The target was a heavy-metal-associated (HMA) domain-containing protein from Bacteroidota, possibly shown here as just one domain. Its site comprised a helix, a neighboring strand and the loop between them.

Target sequence: MKTENILVANLKCSGCANTITNKVGELKGIHSVVVDPEKDMVTVNYEESLSRDIITAKLLSLGYPEATAENGLLTQLKSYASCMIGRMAK

Starting nanobody (VHH): QVQLAESGGGLVQPGGSLRLSCSASGGTDKLKTMGWYRQAPGKQRELVASIELNESGETNYADSVKGRFTISRDNVEKRVYLEMNNLKPEDTAVYYCNAKSNTAGYWGQGTQVTVSS

The two are predicted to dock like this:
């Protein structure tokens, strides 16, 4: 069992937490996902068979790149759209 | 930190029944829902059933299990149950207890359900 604290860009709205929790939780080996929007942080607890890279790739695909991203503008637009979609799906 | 403990899985013939049980412990006061996900080989985990922990007790089911599965809760023992009836081979999966708050999701270790003749 491993725990990672992942700083992500574009974590701006309450709907983001629901999207992240649900979509990351679909990955095999995830035991918990905790989102802290005030700290721009996603904390995951997961089995060793799952890799950090798979988790960060999933977050990136949802529009939440790890906080070292070089290509921020397009990714920021995807993240904003994902937040809005998450709120609507509520 | 929420801990989830599942039990009740096993091997059953098509048409059979099983009852899964899950208990939640730790910081459970902020939980909004509990439920069950399942994961078949080669697939992602999918929601099977959920129940609201407020006074409404509203339930939701995946279309594939409606009419066959029933989720319920026991407030005295702080448990949720999944009654699975008329089981089919396609219900074969690892079943995970799930609990969610506004900002977090938790999944148990999983219990294997195998439906095979």
């Amino acid at each position: 069992m491993k725990t990672e604290n992942i700083l992500v860009a574009n974590l701006k709205c309450s709907g983001c937490a629901n999207t992240i929790t649900n979509k990351v939780g679909e990955l095999k080996g995830i035991h918990s996902v905790v989102v802290d929007p005030e700290k721009d942080m996603v904390t995951v607890n997961y089995e060793e068979s799952l890799s950090r890279d798979i988790i960060t790739a999933k977050l990136l695909s949802l529009g939440y790149p790890e906080a070292t991203a070089e290509n921020g503008l397009l990714t920021q637009l995807k993240s904003y759209a994902s937040c809005m979609i998450g709120r609507m799906a509520k | 930190q929420v801990q989830l403990a599942e039990s009740g899985g096993g091997l059953v013939q098509p048409g059979g029944s099983l009852r899964l049980s899950c208990s939640a412990s730790g910081g459970t006061d902020k939980l909004k829902t509990m439920g069950w996900y399942r994961q078949a080989p080669g697939k992602q985990r999918e929601l099977v059933a959920s129940i609201e922990l407020n006074e409404s007790g509203e339930t939701n089911y995946a279309d594939s299990v409606k009419g066959r599965f029933t989720i319920s809760r026991d407030n005295v023992e702080k448990r949720v149950y999944l009654e699975m009836n008329n089981l089919k081979p396609e219900d074969t999966a690892v079943y995970y207890c799930n609990a969610k708050s506004n900002t977090a999701g938790y999944w148990g270790q999983g219990t294997q359900v195998t439906v095979s003749s």

Residues are numbered sequentially along each chain, not by an antibody scheme. Every structure and outcome below came from computation, not from the lab.

The starting binder's CDR3 lay along the target's strand, with T103, G105 and framework residue W107 making backbone hydrogen bonds to target V35, V33 and H31. Binder A104 rested on target V34, Y106 on S32, and K100 hydrogen-bonded to target N22. Framework Q39 and R45 met the target between G25 and I30. This design was the first lead.

## Candidate 1

K to E at position 100, T to W at 103 and A to F at 104 left the predicted hold on the target far looser. The binder could not be placed reliably. Charge reversal beside target N22 or added bulk along the strand could have been responsible.

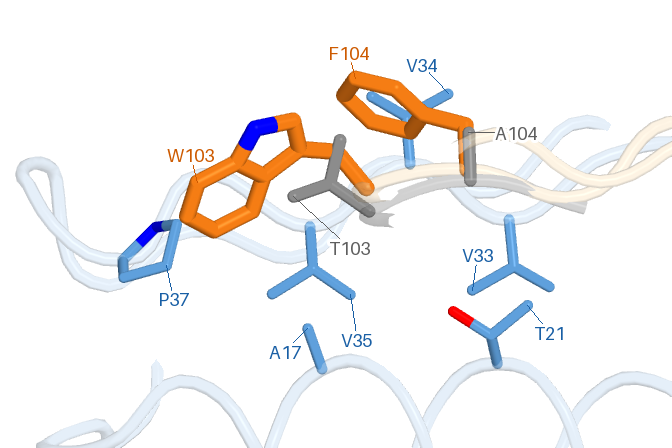
T103W and A104F overlaid on the earlier pose near target V34 and V35, with old side chains gray, new ones orange and target residues blue. In every panel, a dashed line is a polar contact in that particular model; some don't hold up in repeat predictions, and the text doesn't count them.

## Candidate 2

With A to F at position 104 and G to R at 105, the variant was predicted to bind far less strongly than the current lead. Its placement was uncertain. Two tiny residues facing target V34 and V33 had become large, perhaps obstructing backbone pairing.

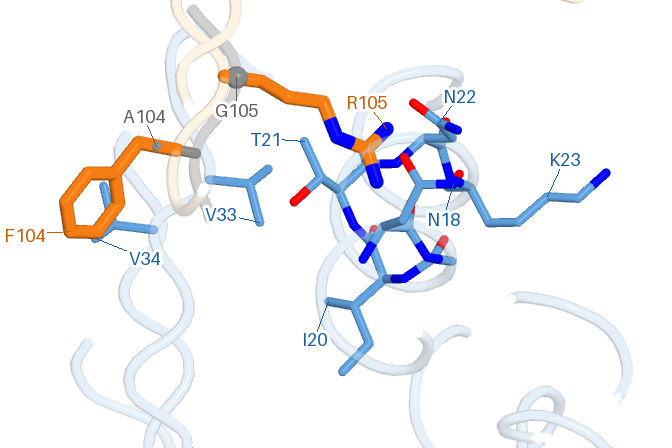
G105R and A104F overlaid on the earlier pose near target T21, V33 and V34.

## Candidate 3

K to L at position 100 and A to Q at 104 greatly weakened predicted binding. No dependable arrangement emerged. Leucine could not replace lysine's hydrogen bond to target N22, and glutamine may have been too long beside target V34.

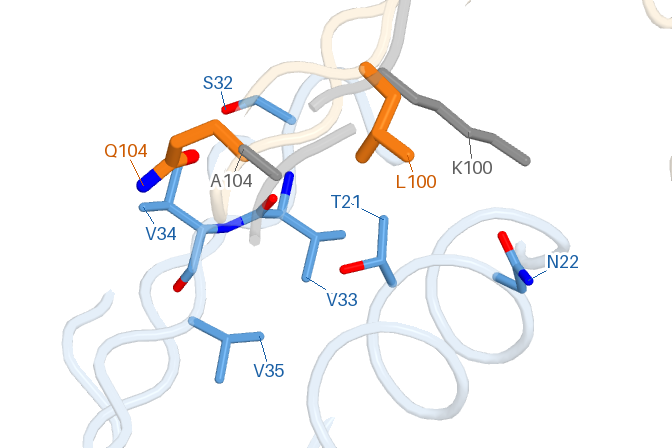
A104Q and K100L overlaid on the earlier pose near target N22 and V34.

## Candidate 4

With A to S at position 104 and Y to F at 106, the binder was predicted to be superior. Serine kept alanine's contact with target V34, while the ring at 106 now touched V34 as well as S32. Binder T103 also reached target A17. Closer packing may explain the gain, and both mutations entered the lead.

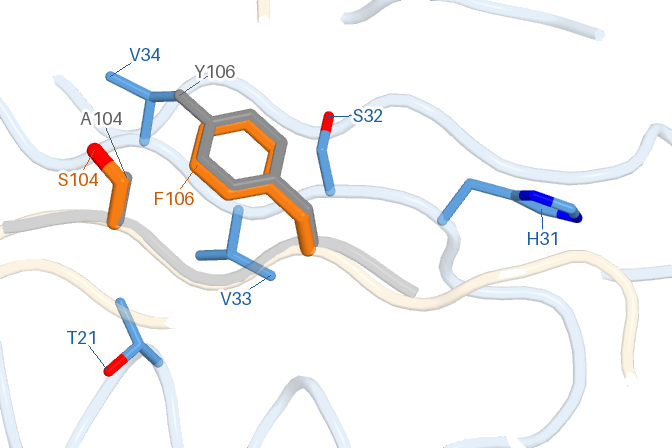
Y106F and A104S near target S32 and V34.

## Candidate 5

K to T at position 100 and S to L at 104 loosened the modelled grip sharply, leaving the binder's position unresolved. Threonine may have fallen short of target N22, or leucine may have crowded target V34.

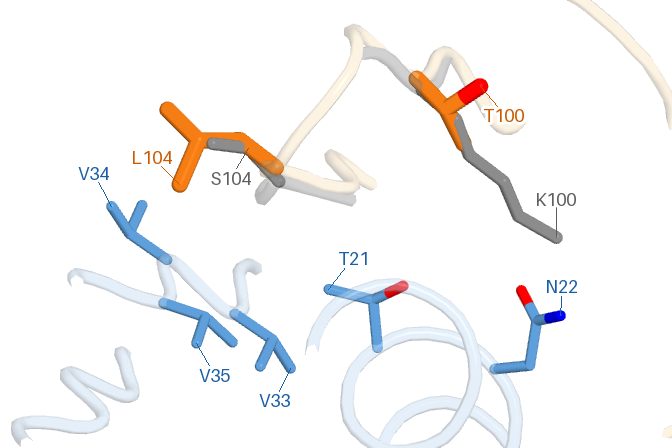
S104L and K100T overlaid on the earlier pose near target N22 and V34.

## Candidate 6

The variant with G to L at position 105 and F to Y at 106 was predicted to bind more strongly than the current lead. Leucine kept the backbone bond to target V33 and added contact with helix residues T21 and G25, plausibly filling space that glycine had left empty. Tyrosine matched phenylalanine's contacts.

Binder W107 gained a hydrogen bond to target G25's backbone, while Q39 lost target K28 and R45 lost its bonds to G25 and E26. Both mutations were carried forward.

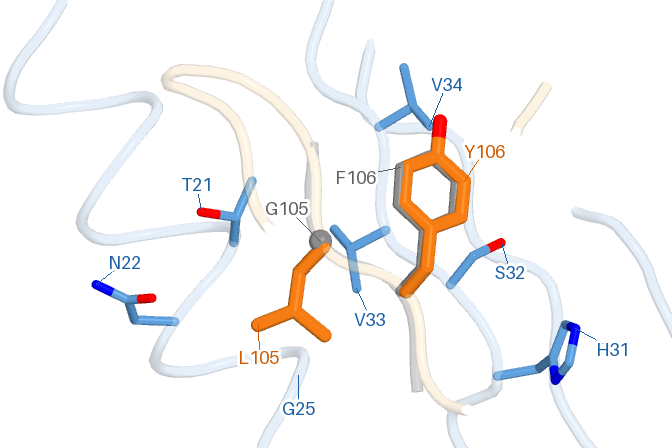
G105L and F106Y near target T21, G25, S32 and V34.

## Candidate 7

K to R at position 100 and L to M at 105 had little effect on predicted binding. Arginine hydrogen-bonded to target N22, which lysine by now only grazed, and methionine added N22 to leucine's contacts. These additions brought no clear benefit, so the lead stayed.

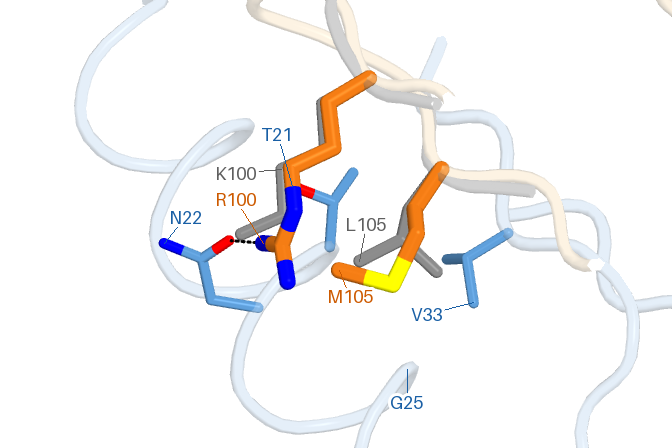
L105M and K100R near target T21, N22 and G25.

## Candidate 8

Carrying K to R at position 100 and S to A at 104, the binder was modelled as roughly equivalent. Arginine again bonded to target N22, and alanine sat against V34 as serine had. Binder L105 lost target G25, possibly offsetting any gain.

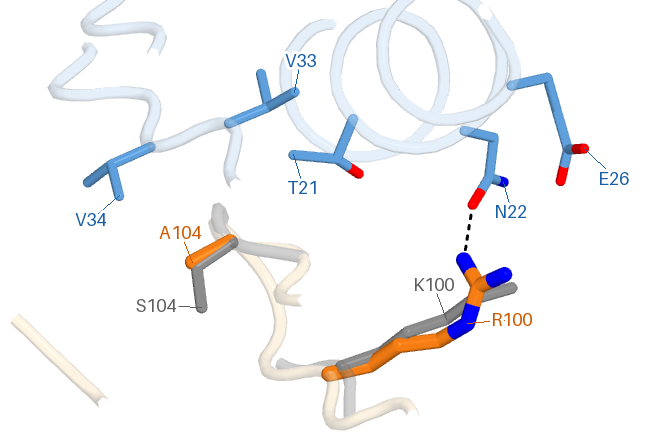
S104A and K100R near target N22 and V34.

## Candidate 9

N to S at position 102 and L to D at 105 left the predicted hold much looser, with no trustworthy placement. Asparagine had only brushed target A17 and N18. The likelier cause was a charge replacing leucine against target T21 and G25, since burying a carboxylate is costly.

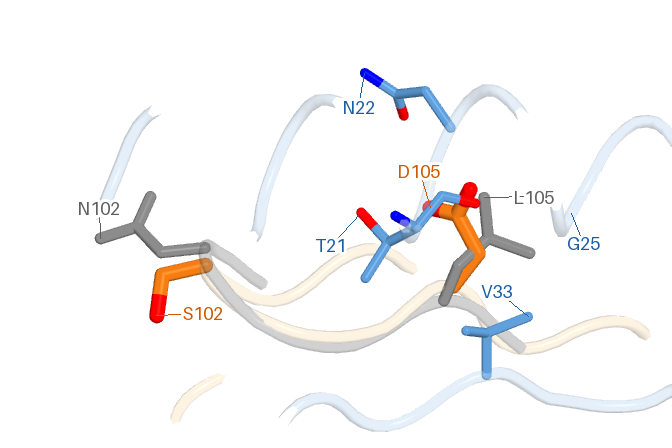
L105D and N102S overlaid on the earlier pose near target T21, G25 and V33.

## Candidate 10

With T to K at position 103 and Y to E at 106, the variant was expected to bind far less strongly. Lysine kept the backbone bond to target V35 but traded contact with A17 for P37. Glutamate merely skimmed target H31 and S32, where tyrosine had covered S32 and V34. Losing that aromatic surface probably contributed.

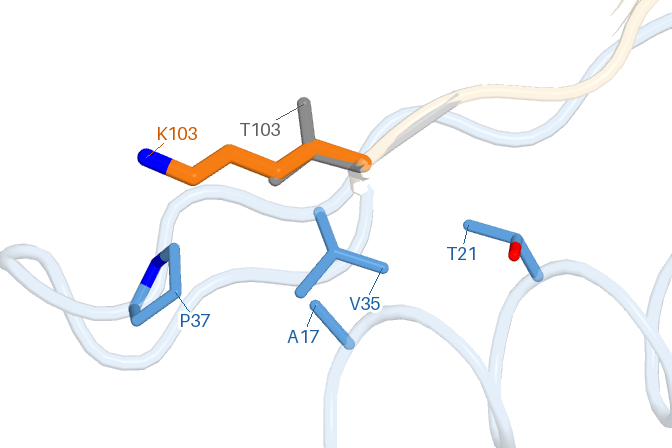
T103K near target A17, V35 and P37.

## Candidate 11

N to E at position 102 and T to S at 103 made little difference to computed binding. Glutamate, like asparagine, stayed at the fringe of target A17 and N18. Serine lost threonine's contact with target A17 but kept the V35 backbone bond, suggesting that the former was dispensable.

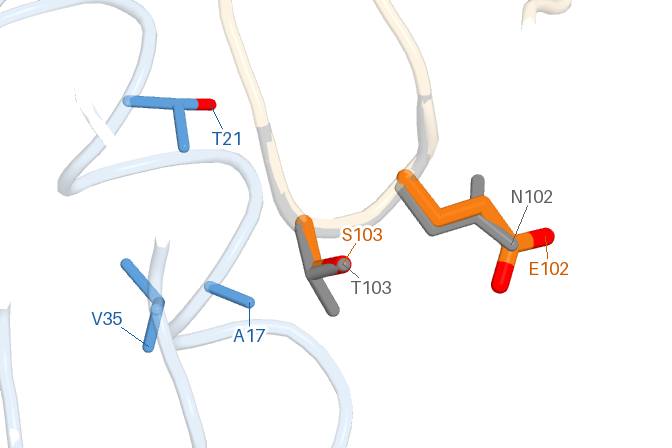
T103S and N102E near target A17, T21 and V35.

## Candidate 12

With N to D at position 102 and L to M at 105, the binder was predicted to be about as good as the current lead. Aspartate remained peripheral, brushing target A17, N18 and now T21. Methionine exchanged leucine's contact with target T21 for N22, keeping G25 and the V33 bond.

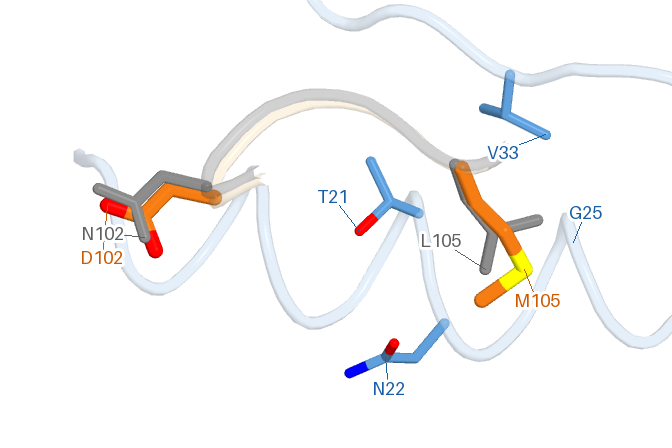
L105M and N102D near target T21, N22 and G25.

## Candidate 13

E to D at position 55 and S to A at 104 left the modelled hold about as it was. Neither acid at 55, in CDR2, touched the target consistently. Alanine retained target V34, although binder L105 again lost G25. Serine's hydroxyl therefore seemed unnecessary.

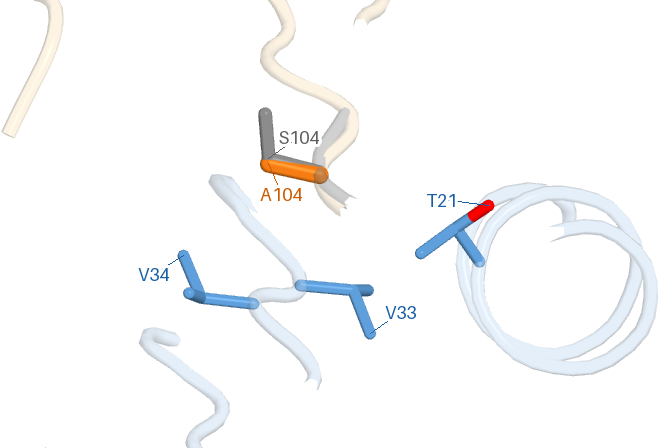
S104A near target V33 and V34.

## Candidate 14

The variant with T to Y at position 103 and L to D at 105 was predicted to bind far more weakly. Its docking was unreliable. A large ring replaced threonine near target A17, and aspartate again removed the nonpolar contact with T21 and G25. Either could have been disruptive.

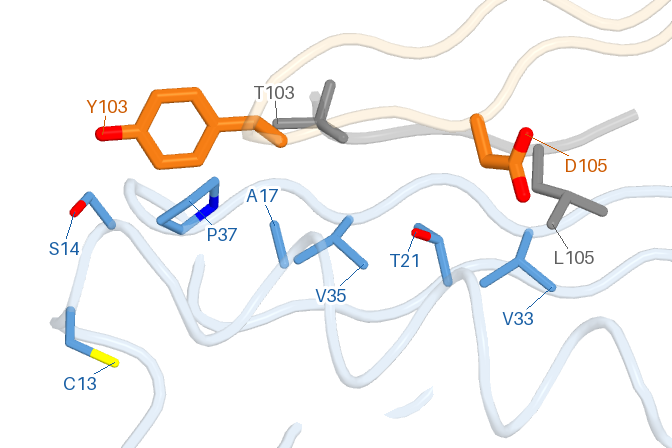
L105D and T103Y near target A17, T21, V33 and V35.

## Candidate 15

T to D at position 103, L to K at 105 and Y to N at 106 severely weakened predicted binding. No convincing complex formed. Residues that had lain against the target's helix and strand had all become charged or more polar, so blame could not be divided.

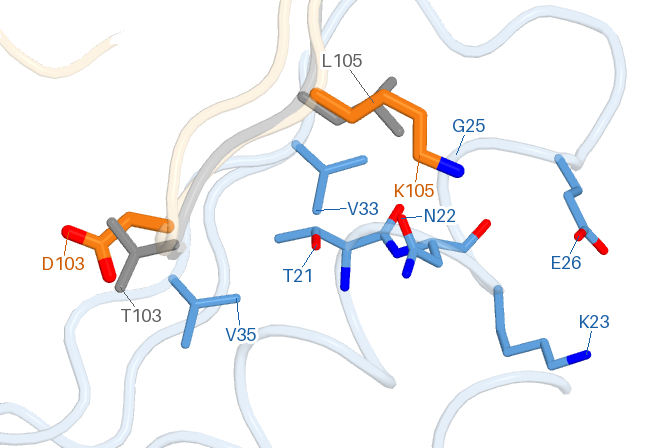
L105K and T103D overlaid on the earlier pose near target T21, G25 and V35.

## Candidate 16

With L to F at position 105 and Y to F at 106, the binder was predicted to be inferior. F105 added target N22 and E26 to leucine's contacts, and F106 matched tyrosine's. The contacts did not explain the decline, though a rigid ring at 105 may have fitted less comfortably than a flexible chain.

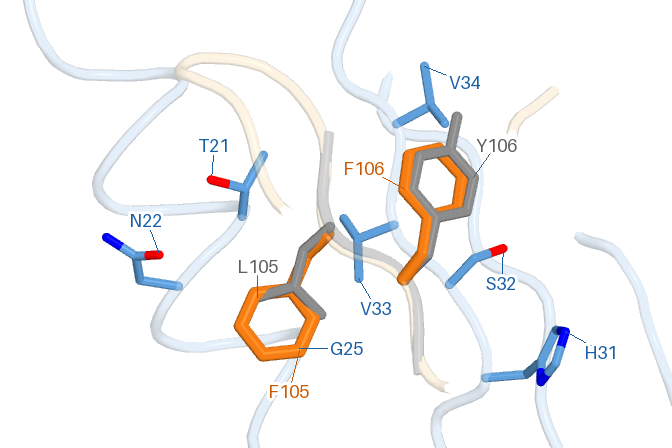
L105F and Y106F near target T21, G25, S32 and V34.

## Candidate 17

L to V at position 105 and Y to P at 106 left the computed grip far looser and the placement doubtful. Valine offered less reach toward the target's helix. Proline removed the ring over target S32 and V34 and, lacking a backbone NH, generally suits strands poorly.

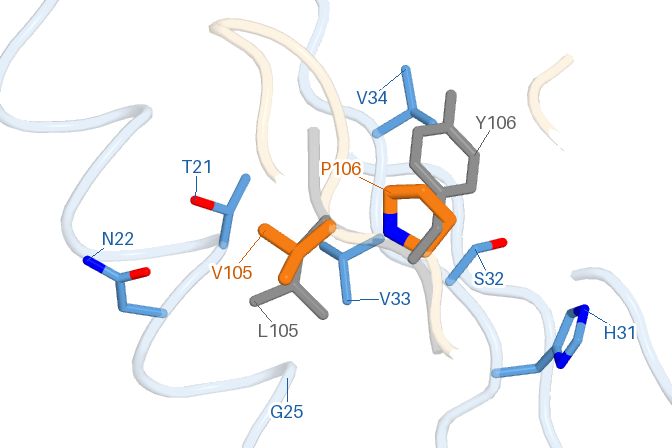
L105V and Y106P overlaid on the earlier pose near target T21, S32 and V34.

## Candidate 18

With S to K at position 104 and L to F at 105, the variant was expected to bind far less strongly. It had no well-defined position. Since F105 had still docked in candidate 16, suspicion fell on the long, charged lysine beside target V34.

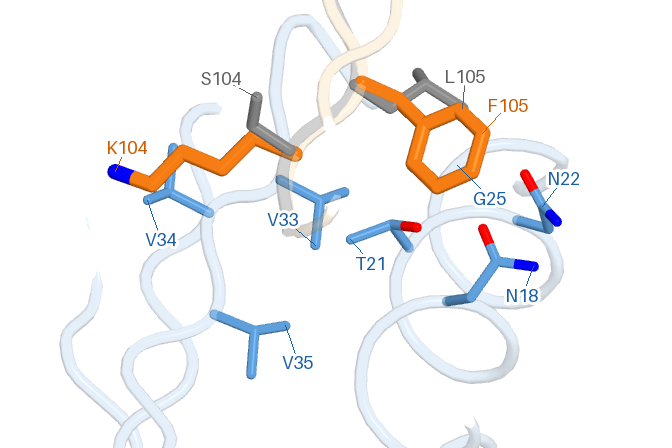
L105F and S104K overlaid on the earlier pose near target T21, G25 and V34.

## Candidate 19

E to K at position 55, K to R at 100 and L to M at 105 improved predicted binding. Arginine replaced lysine's glancing contact with a hydrogen bond to target N22 and a salt bridge to E26. Methionine spanned target T21, N22, G25 and E26, keeping the V33 bond, and binder T103's backbone bonded to T21.

Only K55 distinguished this variant from candidate 7, yet it made no lasting target contact. Its effect was presumably indirect, perhaps electrostatic. All three mutations were kept.

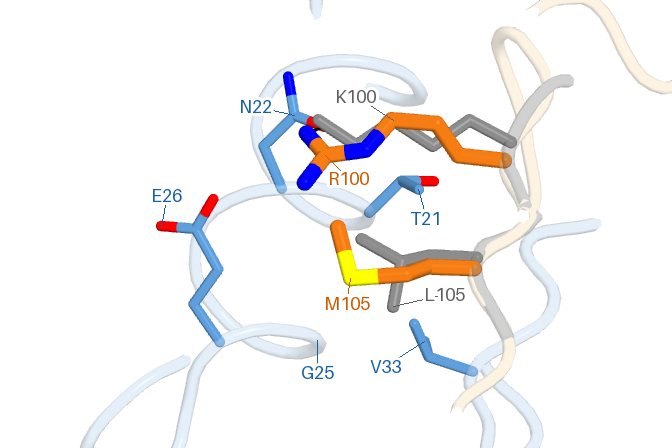
L105M and K100R near target T21, N22, G25 and E26.

## What the predictions favored

Candidate 19 was the best design, with a confidently modelled interface and far better predicted binding than the start. It differed by K55, R100, S104 and M105.

Final sequence: QVQLAESGGGLVQPGGSLRLSCSASGGTDKLKTMGWYRQAPGKQRELVASIELNKSGETNYADSVKGRFTISRDNVEKRVYLEMNNLKPEDTAVYYCNARSNTSMYWGQGTQVTVSS

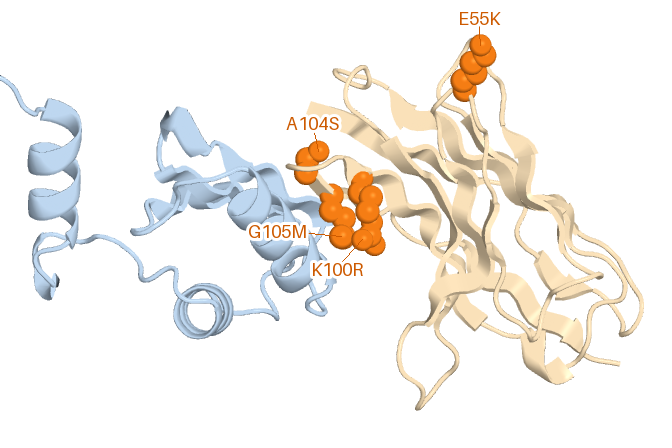
The whole final complex, with the target pale blue, the binder pale orange and side chains that differ from the start as orange spheres.

The predictions favored backbone pairing from binder positions 103, 105 and 107 to target V35, V33 and H31. Along that stretch, they favored small residues at 103 (T or S) and 104 (S or A), a flexible nonpolar chain at 105 (M or L) against the helix, and an aromatic ring at 106 over target S32 and V34. Arginine at 100 reached target N22 and E26 in the best design, which also carried K55. Position 102 tolerated N, D or E.

The changes to avoid were bulk at 103 or 104, charge or a ring at 105, and loss of the ring at 106. Variants without a basic residue at 100 also fared badly, but each had an enlarged 104 too. Because mutations always came in groups, these preferences remained inferences.